# An antibody Fv against a phage tail assembly protein from Acetobacter fabarum

Target sequence, possibly one domain of the phage tail assembly protein: EENARRKQDEEPECPESLILLFTPPIEAVNQSFSEIALREPVVSERRKYKATESRGSFADFLQAEIDLVSAISGWPMAAVLKMPISKFAKGADYLTGFFMTGHQTGNPSQPI

Starting Fv: VH: EVQLQQSGPELEKPGASVKISCMASGYISPFSLINWVKQSNGKSLEWIGNILLADDSTRYNQKFKDKATLTVDKSSSTAYMQLKSLTSEDSAVYYCARVSGPLIFLSGFQYWGQGTSVTVSS VL: DIVMTQSPATLSVTPGDRVSLSCRASQSVGEVLHWYQQKSHESPRLLIKYGIRVGIPSRFSGSGSGSDFTLSINSVEPEDVGVYYCQNNNFDSSTFGSGTKLEIK

Structure prediction before any mutation:
């Protein structure tokens, strides 16, 4: 009976890319930033995130999120730090979502 | 996978207190926020408050500030909510819930407990 | 305090219909708006966060920003019956809408 349920057209929890728009643009380092483009992190980006996060303070967790957004978007740190908090939170949540579900694969012989 | 297991149904008299538990299993960041939500028989969900595992700091909806007390036991990964001075208006299903990431402020609640029914009889 | 107003309160539809559920915030919440489905005798299920689907069928989508938001189902199926809630969540506060009940005629 539970096998009769049809599941179709499910999409990944994290879309392949996320674009956020800024109106008015963010102004930093004598440049104007109107669009941030985020994508699935690669292995080295996850490793760097975990290294910063593993330092264990709240500030380290926040810094890990900030660094990840800057690295993946190519935005300078000064521009990322000027993002409205709601936009930053959406971007950080999108990127870290790749680390928590689906992307850690099924079951390697050890829990991560 | 994160799972939240709540304690069972409660039947109490007016004026009593009740303490509901929410035990987390699976991967849990020390900076996870455990949220508590009230649902009265078919009514909208009401946020009660949250507690941060790392430092036990709490935030409360003003409506529930004098009704609910949130605590955690880090060693057992269990959060608690105590409701005091029960009245019939406290009869509801109470949920614990948490956000989807290790340190996510503003995010939606990905993980929910199964709910704990509290009935306050006259 | 932010008030989340959902409409309609109840929506009766036929399988295959395209439907839209409205959520309005009393003040701008930017993009911080999440959607939940609650089936009878179950816990709420997060469907959409920040307008992004959370492991759910592609027939569901969220749109809007600021104070006006819409959850769309482009072809309703019988298993979609339930109550749908919107939510604005903040570190120190959270508000849910009153819900829209979706039922099949």
């Amino acid at each position: 009976e539970e096998n009769a349920r049809r599941k179709q057209d499910e999409e990944p929890e994290c879309p392949e890319s996320l674009i956020l728009l800024f109106t008015p643009p963010i102004e930093a380092v004598n440049q104007s930033f109107s669009e941030i483009a985020l994508r699935e992190p690669v292995v080295s980006e996850r490793r760097k995130y975990k290294a910063t996060e593993s330092r264990g303070s709240f500030a380290d967790f926040l810094q890990a999120e900030i660094d990840l957004v800057s690295a993946i978007s190519g935005w300078p740190m000064a521009a990322v730090l000027k993002m409205p908090i709601s936009k930053f939170a959406k971007g950080a949540d999108y990127l870290t979502g790749f680390f928590m579900t689906g992307h850690q694969t099924g079951n390697p012989s050890q829990p991560i | 996978e994160v799972q939240l297991q709540q304690s069972g149904p409660e039947l109490e008299k007016p004026g009593a207190s009740v303490k509901i538990s929410c035990m987390a299993s699976g991967y849990i960041s020390p900076f996870s926020l455990i949220n508590w939500v009230k649902q009265s028989n078919g009514k909208s969900l009401e946020w009660i408050g949250n507690i941060l595992l790392a430092d036990d700091s709490t935030r409360y909806n003003q409506k529930f500030k004098d009704k609910a007390t949130l605590t955690v036991d880090k060693s057992s990964s269990t959060a608690y909510m105590q409701l005091k001075s029960l009245t019939s208006e406290d009869s509801a299903v109470y949920y614990c819930a948490r956000v989807s990431g290790p340190l996510i402020f503003l995010s939606g609640f990905q993980y929910w407990g199964q709910g704990t029914s509290v009935t306050v009889s006259s | 305090d932010i008030v989340m107003t959902q409409s309609p309160a109840t929506l009766s539809v036929t399988p295959g219909d395209r439907v839209s559920l409205s959520c309005r915030a009393s003040q701008s919440v930017g993009e911080v708006l999440h959607w939940y489905q609650q089936k009878s005798h179950e816990s709420p299920r997060l469907l959409i966060k920040y307008g992004i689907r959370v492991g759910i069928p592609s027939r569901f989508s969220g749109s809007g920003s600021g104070s006006d938001f819409t959850l769309s189902i482009n072809s309703v199926e019988p298993e979609d019956v339930g109550v749908y809630y919107c939510q604005n969540n903040n570190f120190d506060s959270s508000t849910f809408g009153s819900g829209t009940k979706l039922e099949i005629k």

The site was largely helical. On the target, Phe58 and Phe61 formed an aromatic patch, while a second stretch ran from Ser86 through Lys87, Ala89 and Lys90 to Asp93. In the starting model, the heavy chain (HC) covered the aromatic patch with HC Phe31 and HC Leu103. The light chain (LC) paired LC Glu31 with the two target lysines and LC Lys49 with target Asp93, and its CDR-L2 extended toward an acidic loop near the target's N terminus.

All structures and binding effects described here were computed, and experiments would be needed to confirm them. Numbering is sequential along each chain, and residues without an HC or LC label belong to the target. Each mutant was made from, and compared with, the best design at that point, called the baseline.

## CDR-H3 and the aromatic patch

The first mutant combined HC Val99 to Thr, HC Ser100 to Gly, HC Pro102 to Ala and HC Ser107 to Ala, and it roughly matched the baseline in silico. HC position 102 left target Met100 for Glu65 and Ala92, and removing the HC Ser107 hydroxyl cost a hydrogen bond to Asp93. Gains and losses may have cancelled, but the edits could not be judged separately. None was kept.

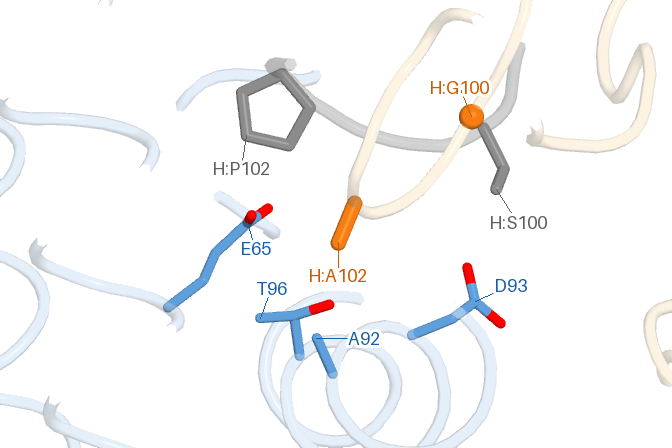
HC Pro102 to Ala and HC Ser100 to Gly near target Glu65, Ala92 and Asp93, with the old binder laid onto the new pose, old side chains gray, new ones orange and target residues blue. In every panel, a dashed line is a polar contact in that particular model; the description keeps to bonds found in a majority of the models.

HC Leu103 to Ile made no appreciable difference in silico. Leucine had touched both target Phe58 and Phe61, whereas the β-branched isoleucine reached only Phe58 in a shifted pose. The interface seemed able to absorb this change of shape, and the baseline stood.

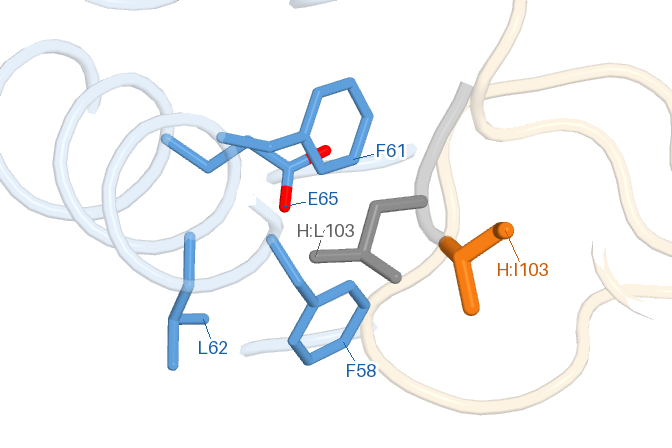
HC Leu103 to Ile beside target Phe58, Phe61, Leu62 and Glu65.

A mutant carrying HC Phe31 to Met, LC Tyr50 to Ala, LC Arg53 to Glu and LC Gly55 to Glu badly underperformed in silico and was dropped. It could not be placed reliably on the target, so only the old contacts offered clues. The edits removed one ring from the aromatic patch and another from Lys90 and Asp93. They also put two acidic side chains near target Glu11, formerly the salt-bridge partner of LC Arg53. Lost packing and charge repulsion were both plausible causes.

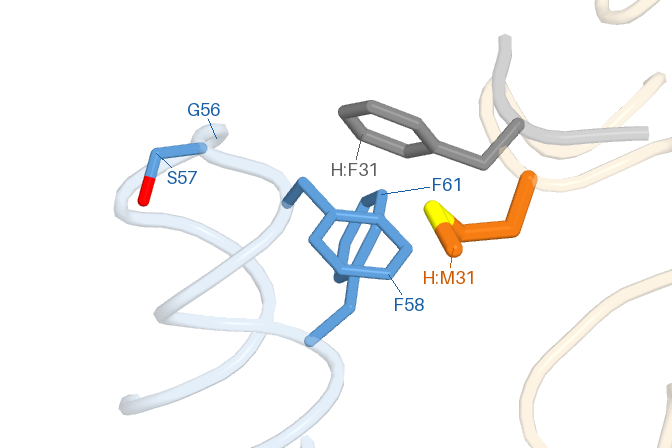
HC Phe31 to Met, laid onto the earlier design's pose, with target Gly56, Ser57, Phe58 and Phe61.

## The light chain along the Ser86–Asp93 helix

LC Tyr50 to Phe outperformed the starting design in silico and became the baseline. The ring still lay against target Lys90 and Asp93, the backbone hydrogen bond to Lys90 survived, and packing now extended to Ala89. Since only a hydroxyl was removed, a reasonable inference was that this spot preferred a wholly nonpolar ring, which costs less to take out of water.

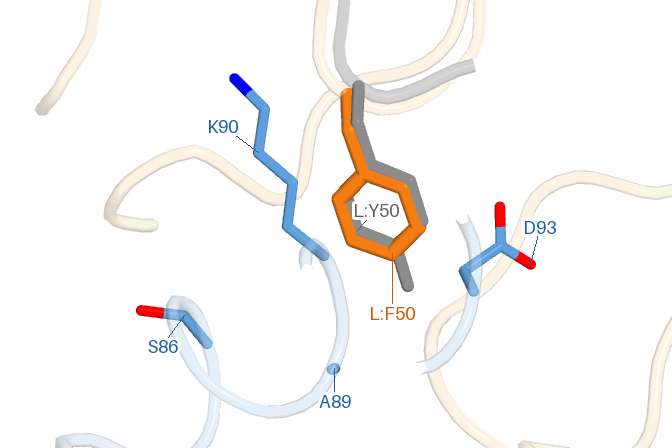
LC Tyr50 to Phe against target Ser86, Ala89, Lys90 and Asp93.

With LC Gly30 to Asp, performance in silico stayed about level. Glycine had only grazed target Ser86, while aspartate hydrogen-bonded to it and formed a salt bridge with Lys87 as the pose shifted. Such polar pairs often do little more than repay the cost of shedding water, which may have applied here. The baseline was unchanged.

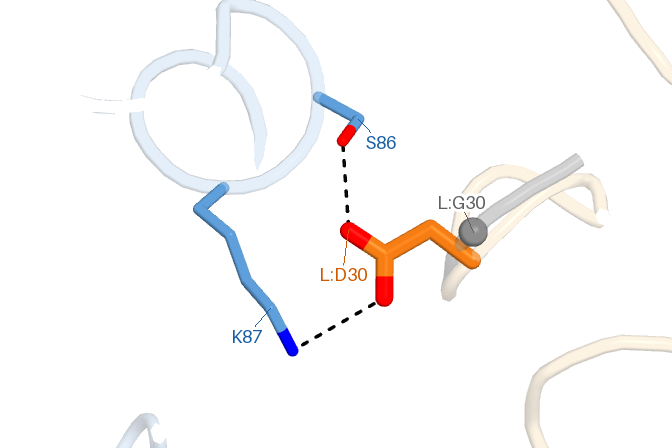
LC Gly30 to Asp next to target Ser86 and Lys87.

Together, HC Ser32 to Ile, HC Leu103 to Val, HC Gln110 to Asn and LC Phe50 to Tyr underperformed in silico and were not kept. The restored tyrosine added a hydrogen bond to target Asp93, but the pose moved. HC position 103, by then resting on Glu65, switched to Phe88 and Ala89, and HC Leu106 lost Ala89. Undoing the earlier gain at LC position 50 was a likely contributor, although this mutant did not isolate it.

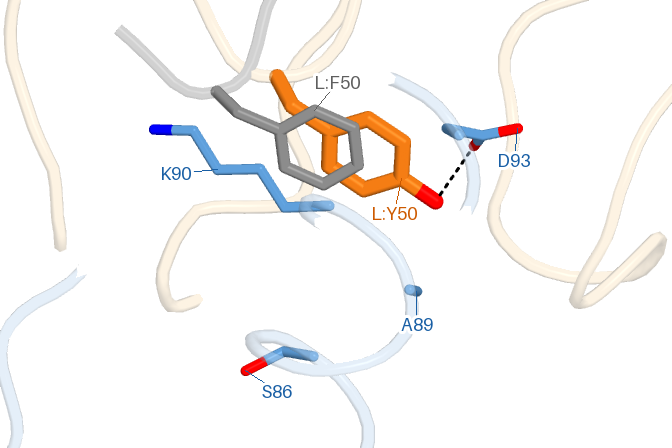
LC Phe50 to Tyr with target Ser86, Ala89, Lys90 and Asp93.

## Around target Asp93 and CDR-H1

The combination of HC Pro30 to Lys, HC Ser100 to Arg, LC Gly30 to Asp and LC Ile52 to Leu outperformed the baseline in silico, and all four edits were carried forward. Where serine had hardly reached the target, HC Arg100 made a salt bridge with Asp93, hydrogen-bonded to its backbone and lay against Met100. Arginine's long stem and charged tip suit an acid with a hydrophobic neighbour.

In the adjusted pose, HC Lys30 reached target Gly56, LC Asp30 again engaged Ser86 and Lys87, and LC Leu52 made less contact than isoleucine had. The arginine offered an attractive explanation, but the gain belonged to the set.

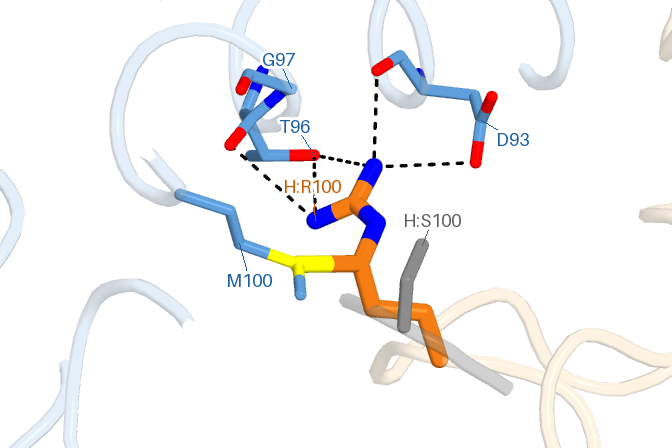
HC Ser100 to Arg among target Asp93, Thr96, Gly97 and Met100.

Next came HC Ser29 to Pro, HC Ser32 to Ile, HC Ala54 to Tyr and LC Leu33 to Val, which outperformed in silico and gave a new baseline. None of the new side chains touched the target consistently, and HC position 32 gave up its contact with Ile112. The pose shifted, bringing HC Tyr27 onto Met100 and HC Lys30 onto Phe61, while LC Phe91 left Ile85. The benefit was probably indirect, perhaps through the shape of CDR-H1.

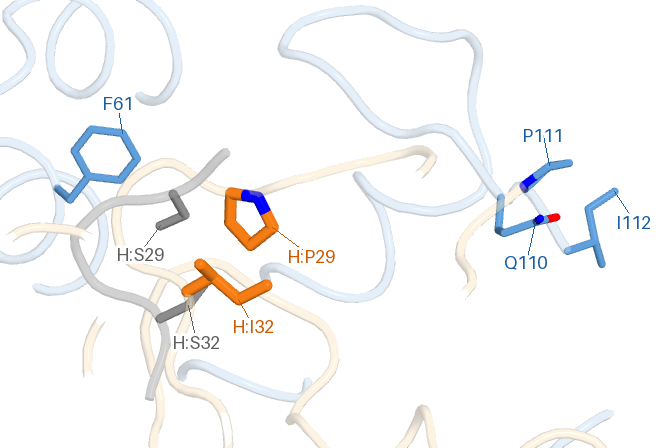
HC Ser29 to Pro and HC Ser32 to Ile, with target Phe61, Gln110, Pro111 and Ile112.

## CDR-L2 and CDR-H2

LC Phe50 to His underperformed by a wide margin in silico, so phenylalanine stayed. Histidine kept the backbone hydrogen bond to target Lys90 and added a hydrogen bond to Asp93, but no longer covered Ala89. As the pose moved, LC Asp30 lost its hydrogen bond to Ser86 and its packing against Ser86 and Lys87. A smaller, polar ring apparently could not replace the phenyl group, even with an extra hydrogen bond.

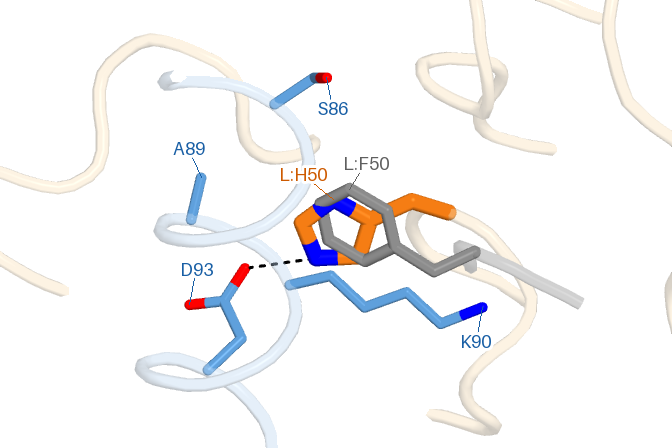
LC Phe50 to His beside target Ser86, Ala89, Lys90 and Asp93.

The HC Leu52 to Val mutant outperformed the baseline in silico and replaced it. Neither side chain made lasting contact with the target. Elsewhere, HC Tyr27 gained target Gln110 and Pro111, HC Arg100 gained Pro108, and HC Ile104 lost Ala92. The smaller residue may have let neighbouring loops settle against the target's C-terminal segment.

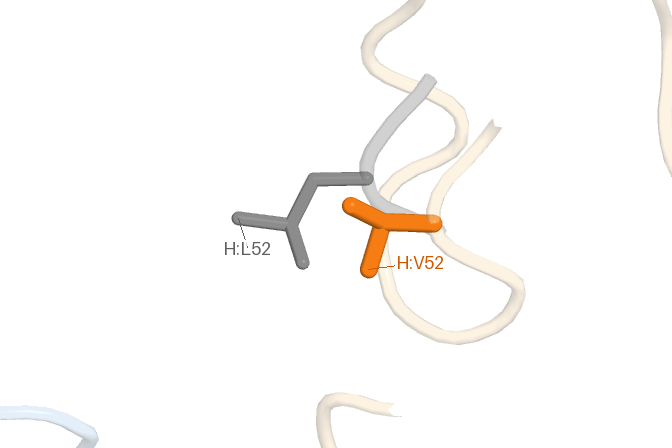
HC Leu52 to Val, with no target residue near enough to be drawn.

## The hydrophobic face and its neighbours

Trimming HC Leu103 to Ala left the design on a par with the baseline in silico. Leucine had been lying across target Phe58, Phe61, Leu62 and Glu65. Alanine instead sat by Ala92 and Asp93, with a backbone hydrogen bond to Thr96. HC Ile104 picked up Phe61, while HC Arg100 lost its salt bridge to Asp93. The loop seemed to compensate by repacking, and the edit was not adopted.

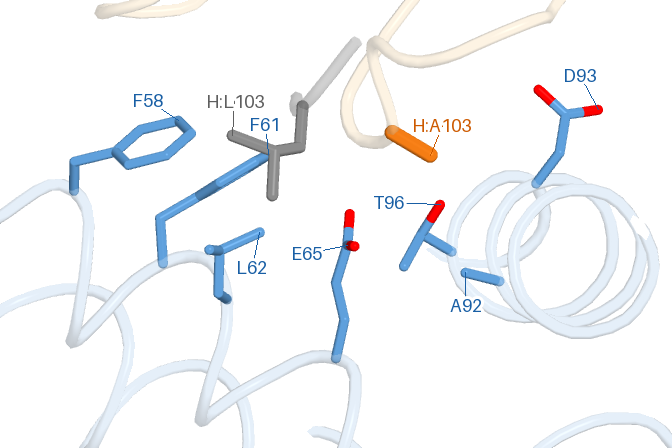
HC Leu103 to Ala with target Phe58, Phe61, Leu62, Glu65, Ala92, Asp93 and Thr96.

Enlarging HC Leu103 to Phe was essentially neutral in silico. The ring retained target Glu65 and spread over Phe88, Ala89, Ala92, Asp93 and Thr96, while HC Ile104 again took up Phe61. This broader footprint came with losses elsewhere, including a salt bridge between LC Glu77 and target Arg6. Leucine remained, at a position that appeared tolerant of size.

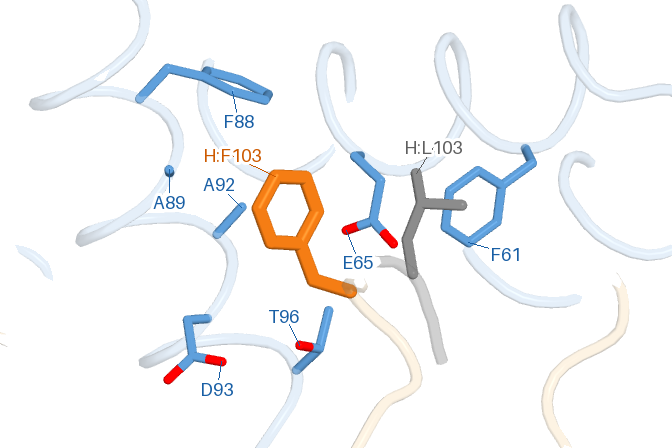
HC Leu103 to Phe among target Phe61, Glu65, Phe88, Ala89, Ala92, Asp93 and Thr96.

When HC Phe31 to Tyr, LC Phe50 to Leu, LC Leu52 to Trp and LC Gly55 to Val were combined, the mutant severely underperformed in silico and was discarded. No dependable binding geometry emerged. The edits altered the ring on target Phe58 and Phe61, removed the ring on Ala89 and Lys90, and added bulk near Leu18 and the N-terminal loop. Any of these could have contributed.

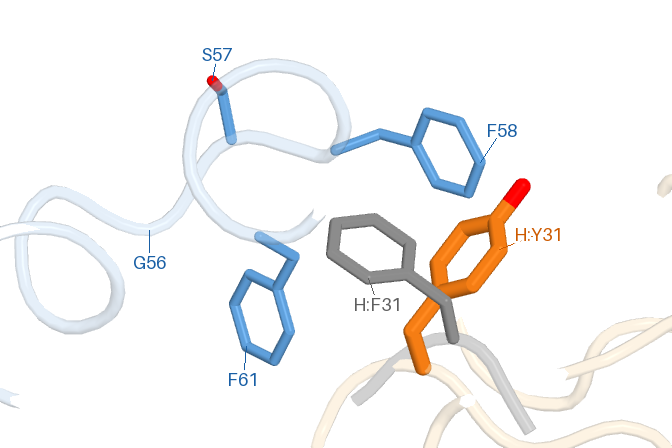
HC Phe31 to Tyr, superposed on the earlier design's pose, with target Gly56, Ser57, Phe58 and Phe61.

## The helix shared by both chains

For LC Val32 to Gln, the result in silico was close to a tie, and valine was retained. Both side chains rested against target Ser86, and the amide found no hydrogen-bond partner on the target. Farther away, HC Leu103 traded Phe58 for contacts with Ala89 and Asp93, with no evident net benefit.

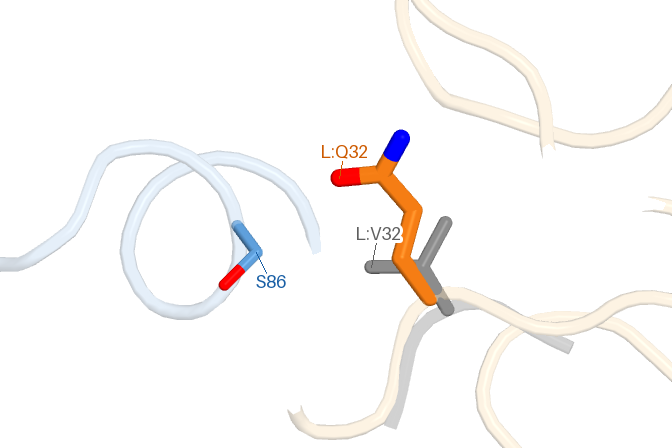
LC Val32 to Gln next to target Ser86.

On its own, LC Phe50 to Tyr greatly underperformed the baseline in silico and was rejected. Tyrosine made the same contacts with target Ala89, Lys90 and Asp93, so local contacts did not explain the loss. Across the interface, HC Arg100 and HC Gln110 lost their packing against Pro108, and HC Gln110 lost a hydrogen bond to the Gly106 backbone. The result again suggested that a polar group on this ring was costly.

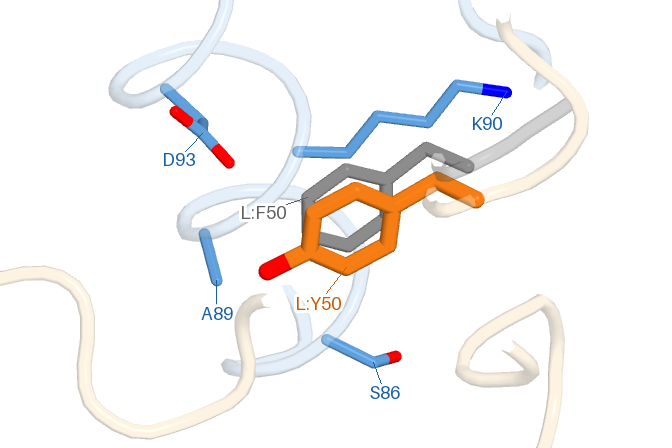
LC Phe50 to Tyr against target Ser86, Ala89, Lys90 and Asp93.

A mutant with HC Pro102 to Leu, HC Phe105 to Tyr, LC Gly55 to Pro and LC Phe91 to Trp underperformed heavily in silico, leaving the baseline in place. HC position 102 moved from target Phe61 and Thr96 to Tyr49 and Met100. HC Tyr105 kept Ala89 but lost Leu62 and Phe88, and LC Trp91 no longer held Ile85. Poorer hydrophobic packing was a plausible cause, though no single edit could be blamed.

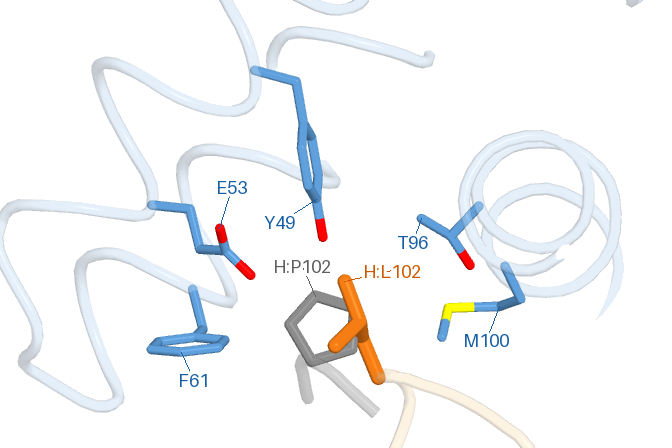
HC Pro102 to Leu with target Tyr49, Glu53, Phe61, Thr96 and Met100.

## The whole interface

The best design was the baseline established by HC Leu52 to Val, which far outperformed the starting Fv in silico and had a confidently predicted interface. It also carried HC Pro29, HC Lys30, HC Ile32, HC Tyr54, HC Arg100, LC Asp30, LC Val33, LC Phe50 and LC Leu52.

Final Fv: VH: EVQLQQSGPELEKPGASVKISCMASGYIPKFILINWVKQSNGKSLEWIGNIVLYDDSTRYNQKFKDKATLTVDKSSSTAYMQLKSLTSEDSAVYYCARVRGPLIFLSGFQYWGQGTSVTVSS VL: DIVMTQSPATLSVTPGDRVSLSCRASQSVDEVVHWYQQKSHESPRLLIKFGLRVGIPSRFSGSGSGSDFTLSINSVEPEDVGVYYCQNNNFDSSTFGSGTKLEIK

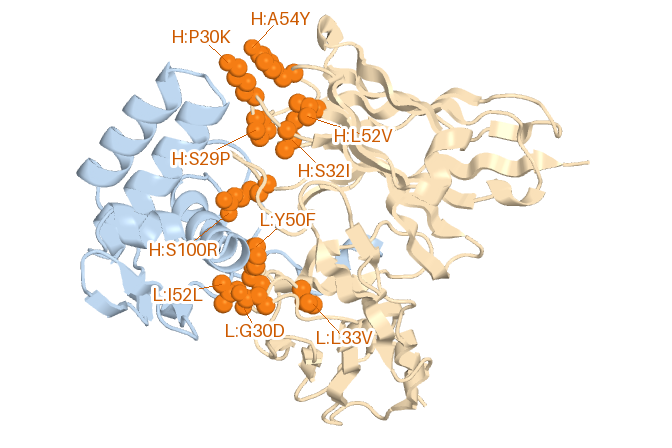
The final complex, with the target pale blue, the binder pale orange and side chains that differ from the start as orange spheres.

The predictions favored a binder that covered the target's hydrophobic face with nonpolar side chains: HC Phe31 on Phe58 and Phe61, HC Pro102 on Phe61, HC Phe105 on Leu62 and Phe88, and HC Leu106 and LC Phe91 on Ile85. HC position 103 was permissive, with leucine, isoleucine, alanine and phenylalanine faring similarly. The clearest preference was for phenylalanine at LC position 50, over target Ala89, Lys90 and Asp93.

Around that face, the favored design matched the target's charges. HC Arg100 and LC Lys49 met Asp93, LC Asp30 and LC Glu31 met the Lys87 and Lys90 pair, and LC Arg53 met Glu13, although none of these was shown to improve predicted binding alone. Away from direct contact, valine was preferred to leucine at HC position 52, alongside added contact with the target's C-terminal loop.

The predictions argued against tyrosine or histidine at LC position 50. Less specifically, they disfavored combinations that altered several interface rings at once, whether accompanied by acid or by extra bulk in CDR-L2. A new hydrogen bond or salt bridge was not enough by itself to improve predicted binding, and the favored designs kept their nonpolar rings in place.